Client: What surface does this minibinder cover on the Vibrio copper chaperone PCu(A)C?

Target: MKAKNVVKAIALNVLLLSSFAHAKADITVQDPYARAMAPGAATSAVFVTFANEGKENIDIVAAETPAAGKVELHDVIKDGDMMKMRQVDHITLAAGSSTTLKPGSLHIMLFDLVKPLTEGETIDVNLTYSNGEKQTFKAPVKKVMAGMKKHMNH

Starting binder: DPELDEFVFDVLIHLMPKYTSEISRKEARKEVKKNLKLWKEAGIELDEEKAVDASYYFWKKYLKSKNQ

In silico complex, binder last:
Amino acid sequence: MKAKNVVKAIALNVLLLSSFAHAKADITVQDPYARAMAPGAATSAVFVTFANEGKENIDIVAAETPAAGKVELHDVIKDGDMMKMRQVDHITLAAGSSTTLKPGSLHIMLFDLVKPLTEGETIDVNLTYSNGEKQTFKAPVKKVMAGMKKHMNH
Amino acid sequence: DPELDEFVFDVLIHLMPKYTSEISRKEARKEVKKNLKLWKEAGIELDEEKAVDASYYFWKKYLKSKNQ
């Protein structure tokens, strides 16, 4: 019966030994941040780059955070002179590439903020992937300069 | 203009919970100025008229895309 616990753990590991790089395990979260907004704002957004180092596409299908009452996945699509900002059902993370969420493009939209997001704070962001796996990352709150590098290297 | 584009984005997400319809250019300027102040405190100054023009234009485009 000691083997029962070991077999239980080993059997799970052996059955999955062809092992599976979970899509979550293959997703690297890079440079996440939430936007500090004007006083009185009830909204914000999270920006981040995801590197999918796996062999299969995976979708982000939901996001949530304790910092907001409602979270939506959004895109901005330019069509000629039109700019369409809309909720999307998912964000595809293409295999072997990076997907960047940034102002004016794909983003995680935060509605009904529990409290104002202040620079220097962090929020937790919880993602759900299309395979049912979840991932949490911390997003520091940054003022507008986070997305506006001035090509400053020194 | 990447700075103006990012500014317009911030204005649009600020407007979304407050308004569901067209607003006057005067109302747009009032909201734009709130964001200009925040950006100025961060060391970024944008031309107010360009910021109002772009934000007002894209707010109307957003509403049309939402209401269709």
């Amino acid at each position: 019966m000691k083997a029962k616990n070991v077999v239980k753990a080993i059997a799970l590991n052996v059955l999955l030994l062809s092992s599976f790089a979970h899509a979550k395990a293959d997703i690297t979260v890079q440079d996440p941040y939430a936007r500090a907004m004007a006083p009185g704002a009830a909204t914000s957004a999270v920006f981040v780059t995801f590197a999918n180092e796996g062999k299969e596409n995976i979708d982000i299908v939901a996001a949530e955070t304790p910092a907001a009452g409602k979270v939506e996945l959004h895109d901005v699509i330019k069509d000629g002179d039109m700019m369409k900002m809309r909720q999307v059902d998912h964000i595809t993370l293409a295999a072997g590439s990076s997907t960047t969420l940034k102002p004016g493009s794909l983003h995680i939209m935060l509605f009904d903020l529990v409290k104002p997001l202040t620079e220097g704070e962090t929020i937790d962001v919880n993602l759900t992937y299309s395979n049912g796996e979840k991932q949490t990352f911390k997003a520091p709150v940054k003022k507008v300069m986070a997305g506006m590098k001035k090509h400053m290297n020194h | 203009d990447p700075e103006l584009d990012e500014f317009v984005f911030d204005v649009l997400i600020h407007l979304m919970p407050k308004y569901t319809s067209e607003i006057s250019r005067k109302e747009a300027r009032k909201e734009v100025k709130k964001n200009l102040k925040l950006w100025k405190e961060a060391g970024i100054e944008l031309d107010e008229e360009k910021a109002v023009d772009a934000s007002y234009y894209f707010w109307k485009k957003y509403l049309k895309s939402k209401n269709q």

Consultant: It covers a methionine-rich stretch of strands and adjoining loops. Binder helix 1 lies across target M37, M85 and M109 and reaches the charged R35. Helix 2 meets the loops at target A38 and V144, and helix 3 sits by target M82 and M83. All structures and binding changes here are computed predictions, not observations. Each trial changes the reference, meaning the best binder so far.

Client: What does D to E at position 10 do?

Consultant: It comes out behind in the prediction. On helix 1, both D10 and E10 form a salt bridge with target R35, but binder I13 loses contact with target S44. The longer side chain may keep the charge pair at the cost of shifting the helix.

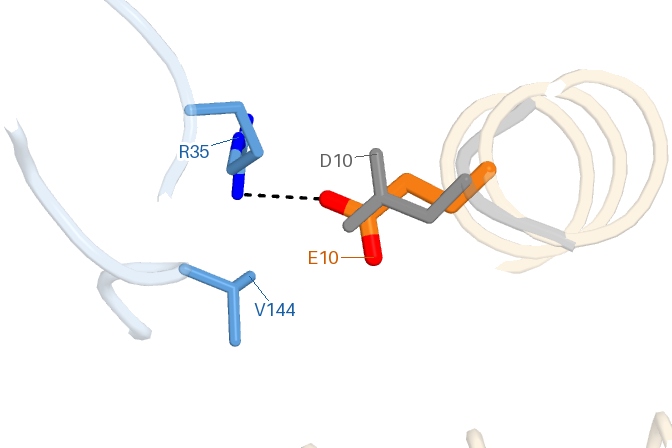
D to E at position 10, with the old side chain gray, the new one orange, and target R35 and V144 blue. These views use one predicted model apiece and draw its polar contacts as dashes; the text goes by what most predictions agree on, which may be fewer bonds.

Client: And F to S at position 9?

Consultant: That is computed to be highly unfavorable. F9, on helix 1, nestles among target A45, F47, V76, M85, P103, G104 and H107. The variant cannot be placed reliably, but a small polar serine presumably leaves this largely nonpolar pocket empty.

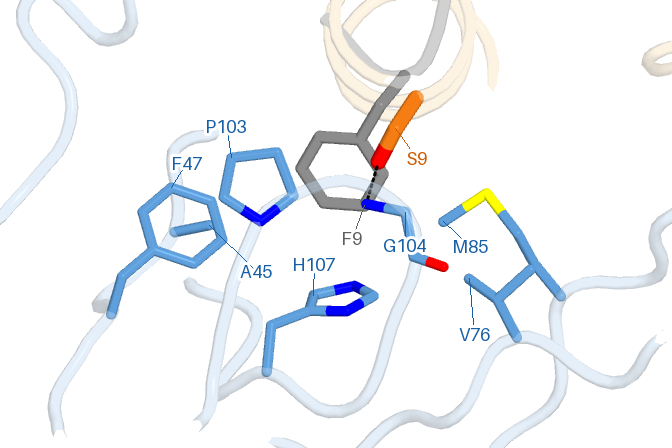
F to S at position 9, with target F47, V76, M85 and H107.

Client: What about E to V at position 6 with S to D at position 65?

Consultant: The pair falls behind in the prediction. E6 on helix 1 makes a salt bridge with target R35 and touches target P103, while S65 on helix 3 rests against target K84. The new arrangement is uncertain, and neither change can be blamed alone.

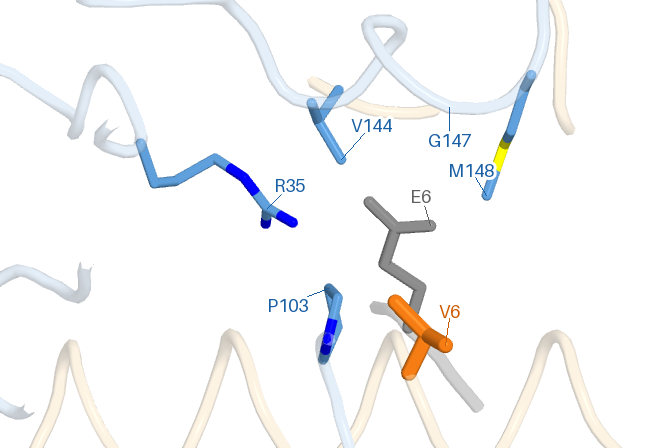
E to V at position 6, with target R35 and P103.

Client: How does D to N at position 10 fare?

Consultant: It lands far behind in the prediction. Asparagine is about the size of aspartate but uncharged, so losing the salt bridge to target R35 is the likely cause, though there is no dependable structure to confirm it.

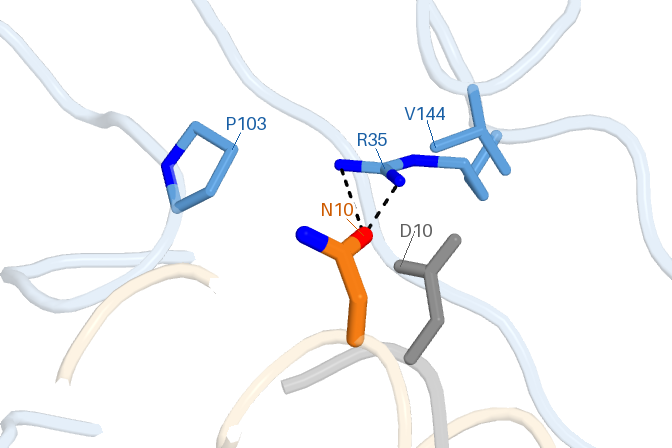
D to N at position 10, with target R35, P103 and V144.

Client: And I to V at position 44?

Consultant: This trial is computed to be unfavorable. I44, in a binder loop, only grazes target V144, M145 and M148, and valine just brushes target G147. Binder M16 also loses contact with target M109, but the faint loop contacts explain little.

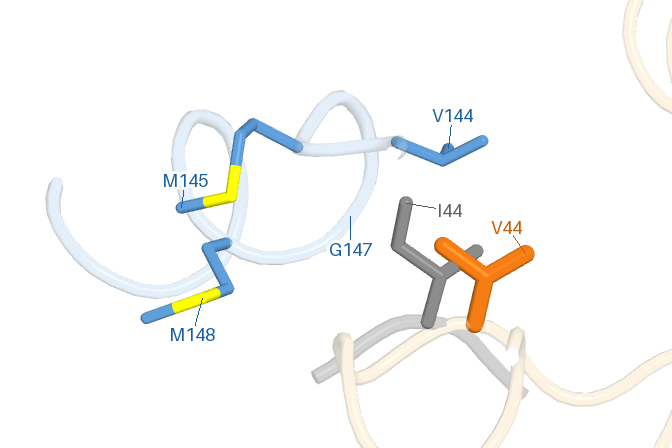
I to V at position 44, with target V144, M145, G147 and M148.

Client: What happens with A to I at position 42?

Consultant: The prediction puts it far behind. A42, on helix 2, lies just within reach of target V144 and M145. Where isoleucine would sit is unclear, but a bulky branched side chain may not fit beside that loop.

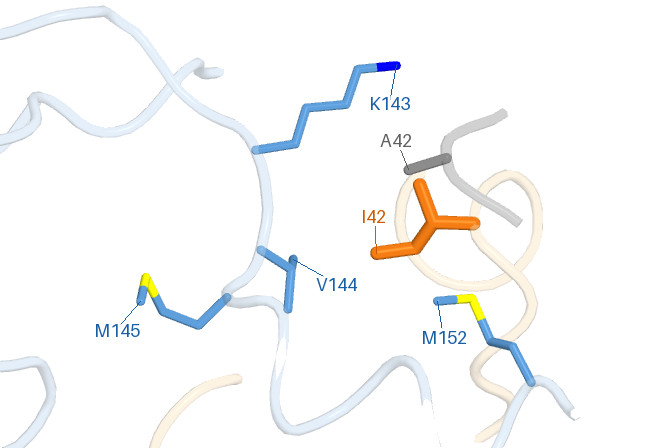
A to I at position 42, with target K143, V144 and M145.

Client: And F to Y at position 58?

Consultant: It is computed to be strongly unfavorable. F58, on helix 3, leans on target M83. The added hydroxyl may be costly to bury against methionine, although the variant gives no trustworthy geometry to check.

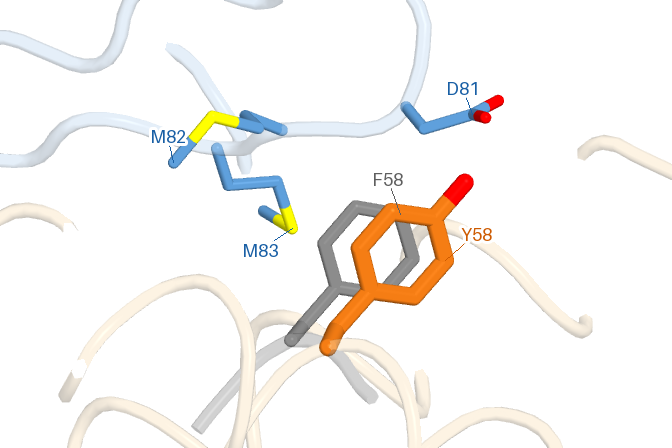
F to Y at position 58, with target D81, M82 and M83.

Client: What about D to V at position 10?

Consultant: Valine comes out far behind in the prediction, with no settled placement. It cannot replace the salt bridge to target R35. Since glutamate costs less than either neutral replacement, charge seems to matter most here, and length second.

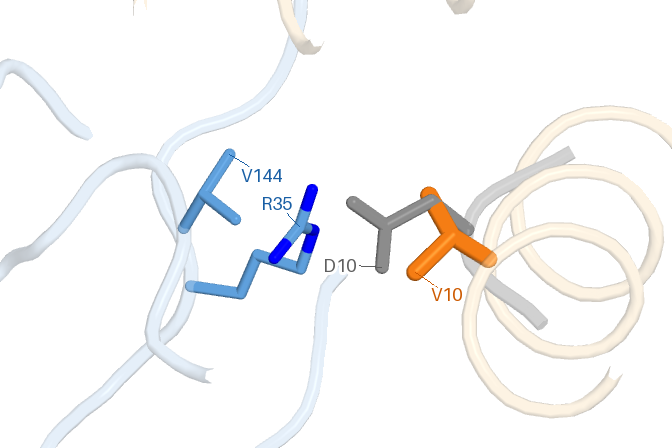
D to V at position 10, with target R35 and V144.

Client: How about E to L at position 6?

Consultant: That is computed to be very unfavorable. The bound arrangement is unresolved, but leucine cannot pair with target R35 as E6 does. This single change suggests that the arginine needs an acidic partner here too.

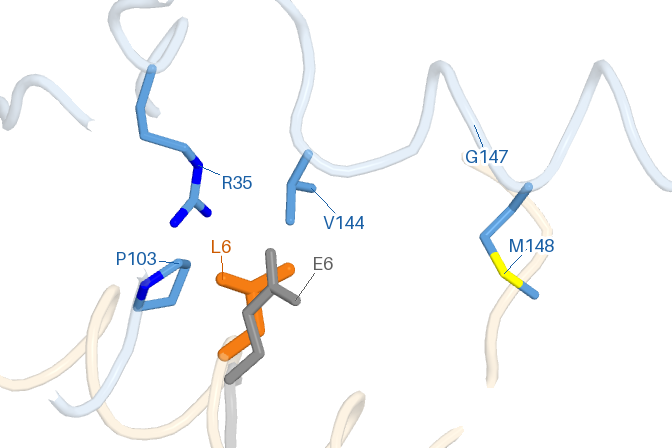
E to L at position 6, with target R35 and P103.

Client: And F to W at position 9 with H to M at position 14?

Consultant: Together they come out behind in the prediction. W9 keeps target V76, M85, P103 and G104 and adds M83, but loses A45, F47 and H107. Farther along helix 1, M14 gives up target A41 and only skims M37, A38 and T43. Binder I13 also loses target M85. Tryptophan may be too large to seat deeply, though its effect is not isolated.

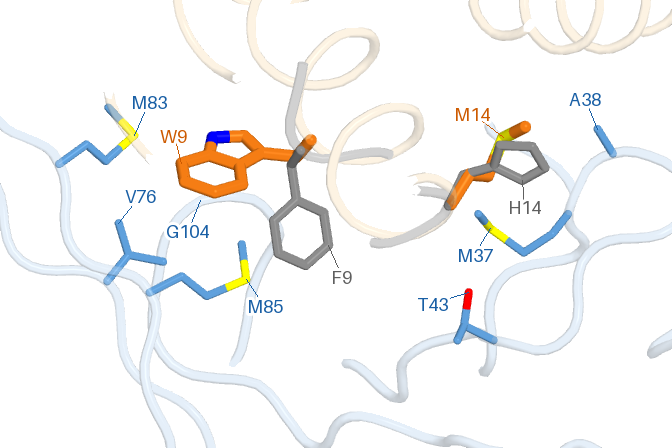
F to W at position 9 and H to M at position 14, with target M37, T43, V76 and M85.

Client: What does L to F at position 38 do?

Consultant: It comes out ahead in the prediction and becomes the reference. On helix 2, L38 touches target M37 and A38, while F38 keeps both and also reaches target A36, P39 and K143. The broad ring probably covers these loops more fully.

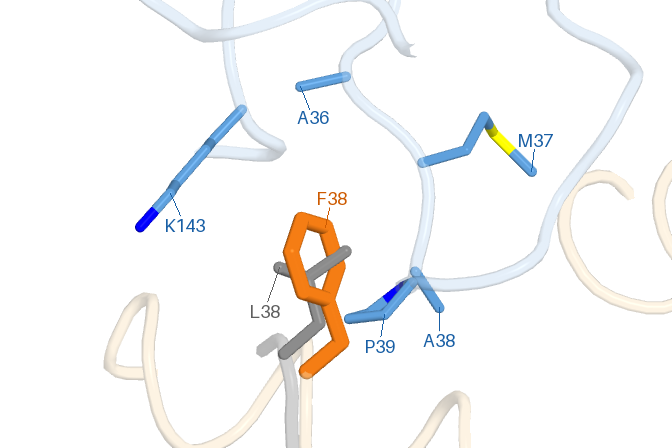
L to F at position 38, with target A36, M37, A38, P39 and K143.

Client: And F to Y at position 38?

Consultant: Tyrosine is computed to be unfavorable, so F38 stays. Y38 still lies against target M37, A38 and P39 and makes a hydrogen bond to the backbone of target A36. However, it loses target K143, and binder I44 loses target V144. The new bond may not repay the lost packing and the removal of water from the hydroxyl.

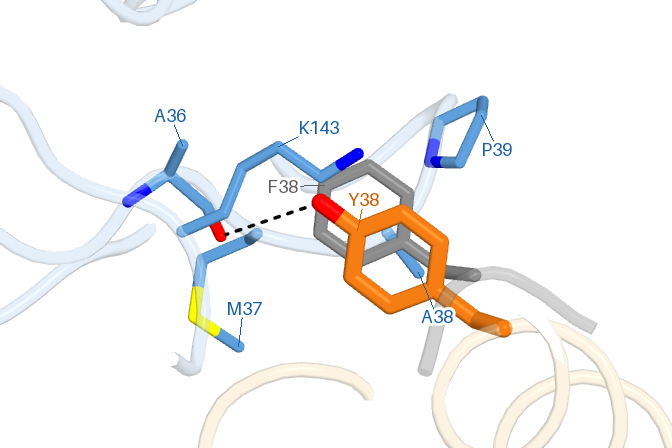
F to Y at position 38, with target A36, M37, A38, P39 and K143.

Client: How does I to Y at position 13 fare?

Consultant: The prediction places it behind. This helix 1 position keeps target M37 and M109 and its backbone hydrogen bond to target T43, but trades target S44 and M85 for A45. Binder F9 loses target F47 and H107, and binder Y62 loses target M85, suggesting that the larger ring unseats its neighbors.

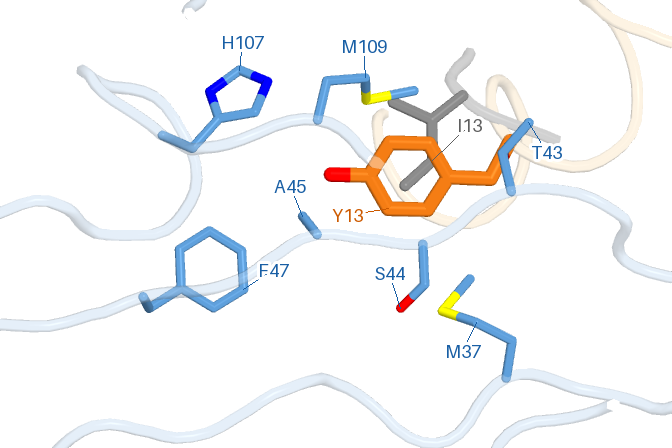
I to Y at position 13, with target M37, T43, A45 and M109.

Client: What about H to E at position 14 with A to S at position 42?

Consultant: The pair is computed to be favorable, and both join F38 in the reference. E14 touches target A41, as H14 does. A42, which by now rests on target K143, gives way to a serine that contacts target V144 and hydrogen bonds to its backbone. Binder M16 loses target M109. The new bond is a plausible source of the gain, but neither change is tested alone.

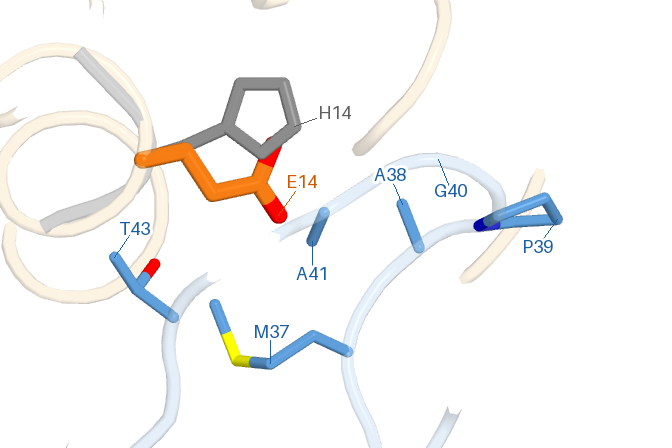
H to E at position 14, with target P39, G40, A41 and T43.

Client: And P to G at position 17?

Consultant: Glycine comes out ahead in the prediction and is carried forward. P17, in helix 1, presses on target T43, whereas G17 hardly reaches target T43 and F111. Binder K34 gains contact with target A38 and a hydrogen bond to the backbone of target P39, while binder F9 loses target A45. Removing the rigid proline may let the helices settle differently.

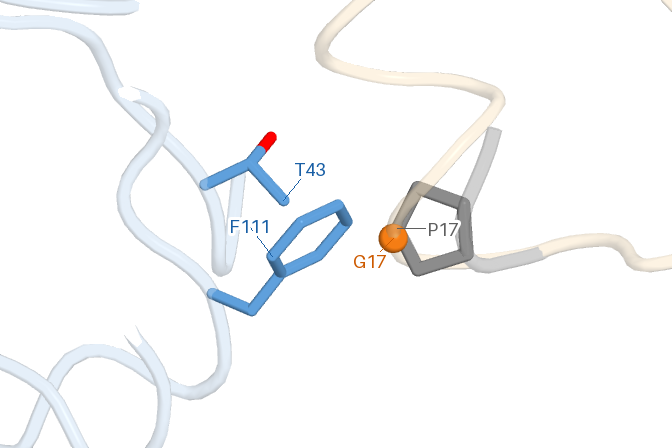
P to G at position 17, with target T43 and F111.

Client: What happens with E to M at position 6 and F to I at position 38?

Consultant: This trial is computed to be heavily unfavorable. M6 touches target P103 and M148 but lacks the salt bridge to R35. Of the target patch under F38, I38 retains only A38. Binder K34 loses its new contacts, and binder I13 loses target M85 while gaining packing against T43. Both changes may contribute, in unknown shares.

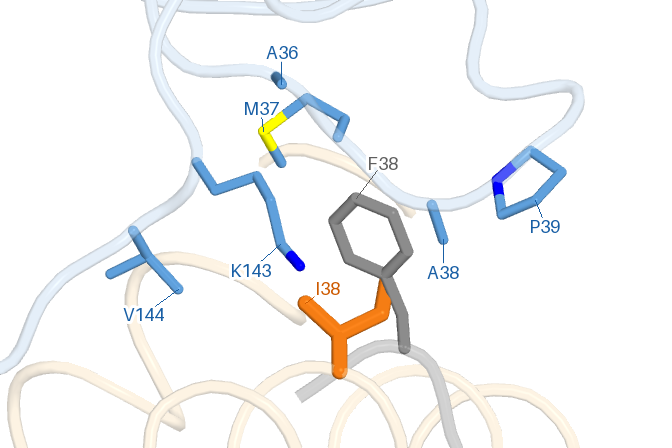
F to I at position 38, with target A36, M37, A38, P39 and K143.

Client: And G to T at position 43?

Consultant: It comes out about level in the prediction, so the reference keeps G43. In this binder loop, glycine grazes target K150 and threonine grazes target A146, so neither seems to contribute much.

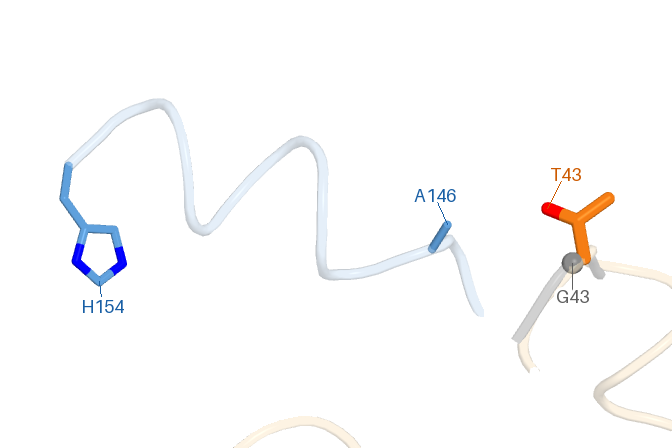
G to T at position 43, with target A146 and H154.

Client: Which design is best overall?

Consultant: The one combining L to F at position 38, H to E at position 14, A to S at position 42 and P to G at position 17. It comes out far ahead of the start in the prediction, with a confidently modelled interface.

Final binder: DPELDEFVFDVLIELMGKYTSEISRKEARKEVKKNLKFWKESGIELDEEKAVDASYYFWKKYLKSKNQ

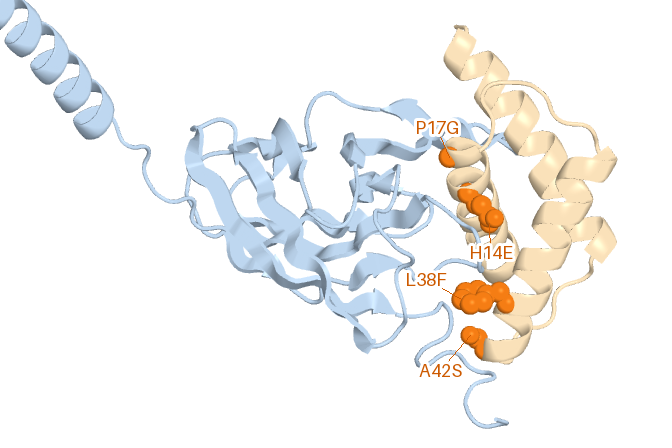
The final complex, with the target pale blue, the binder pale orange, and side chains that differ from the start as orange spheres.

Client: So what does this target want from a binder?

Consultant: The predictions favor closely fitted nonpolar side chains bordered by acids. On helix 1, that means F9 in the pocket by target F47 and V76, I13 among the methionines, and E6 and D10 paired with target R35. On the other helices, they favor F38 over the target loop from A36 to P39, and F58 against target M83. They also prefer glycine to proline at binder position 17 and, taken together, E14 with a small S42 that bonds to the target backbone.

On the binder, they argue against removing the charge at 6 or 10, lengthening D10, shrinking F9 or I44, and putting bulk at 42. Tyrosine is disfavored at 13, 38 and 58, as is tryptophan at 9, though that rests on a paired change.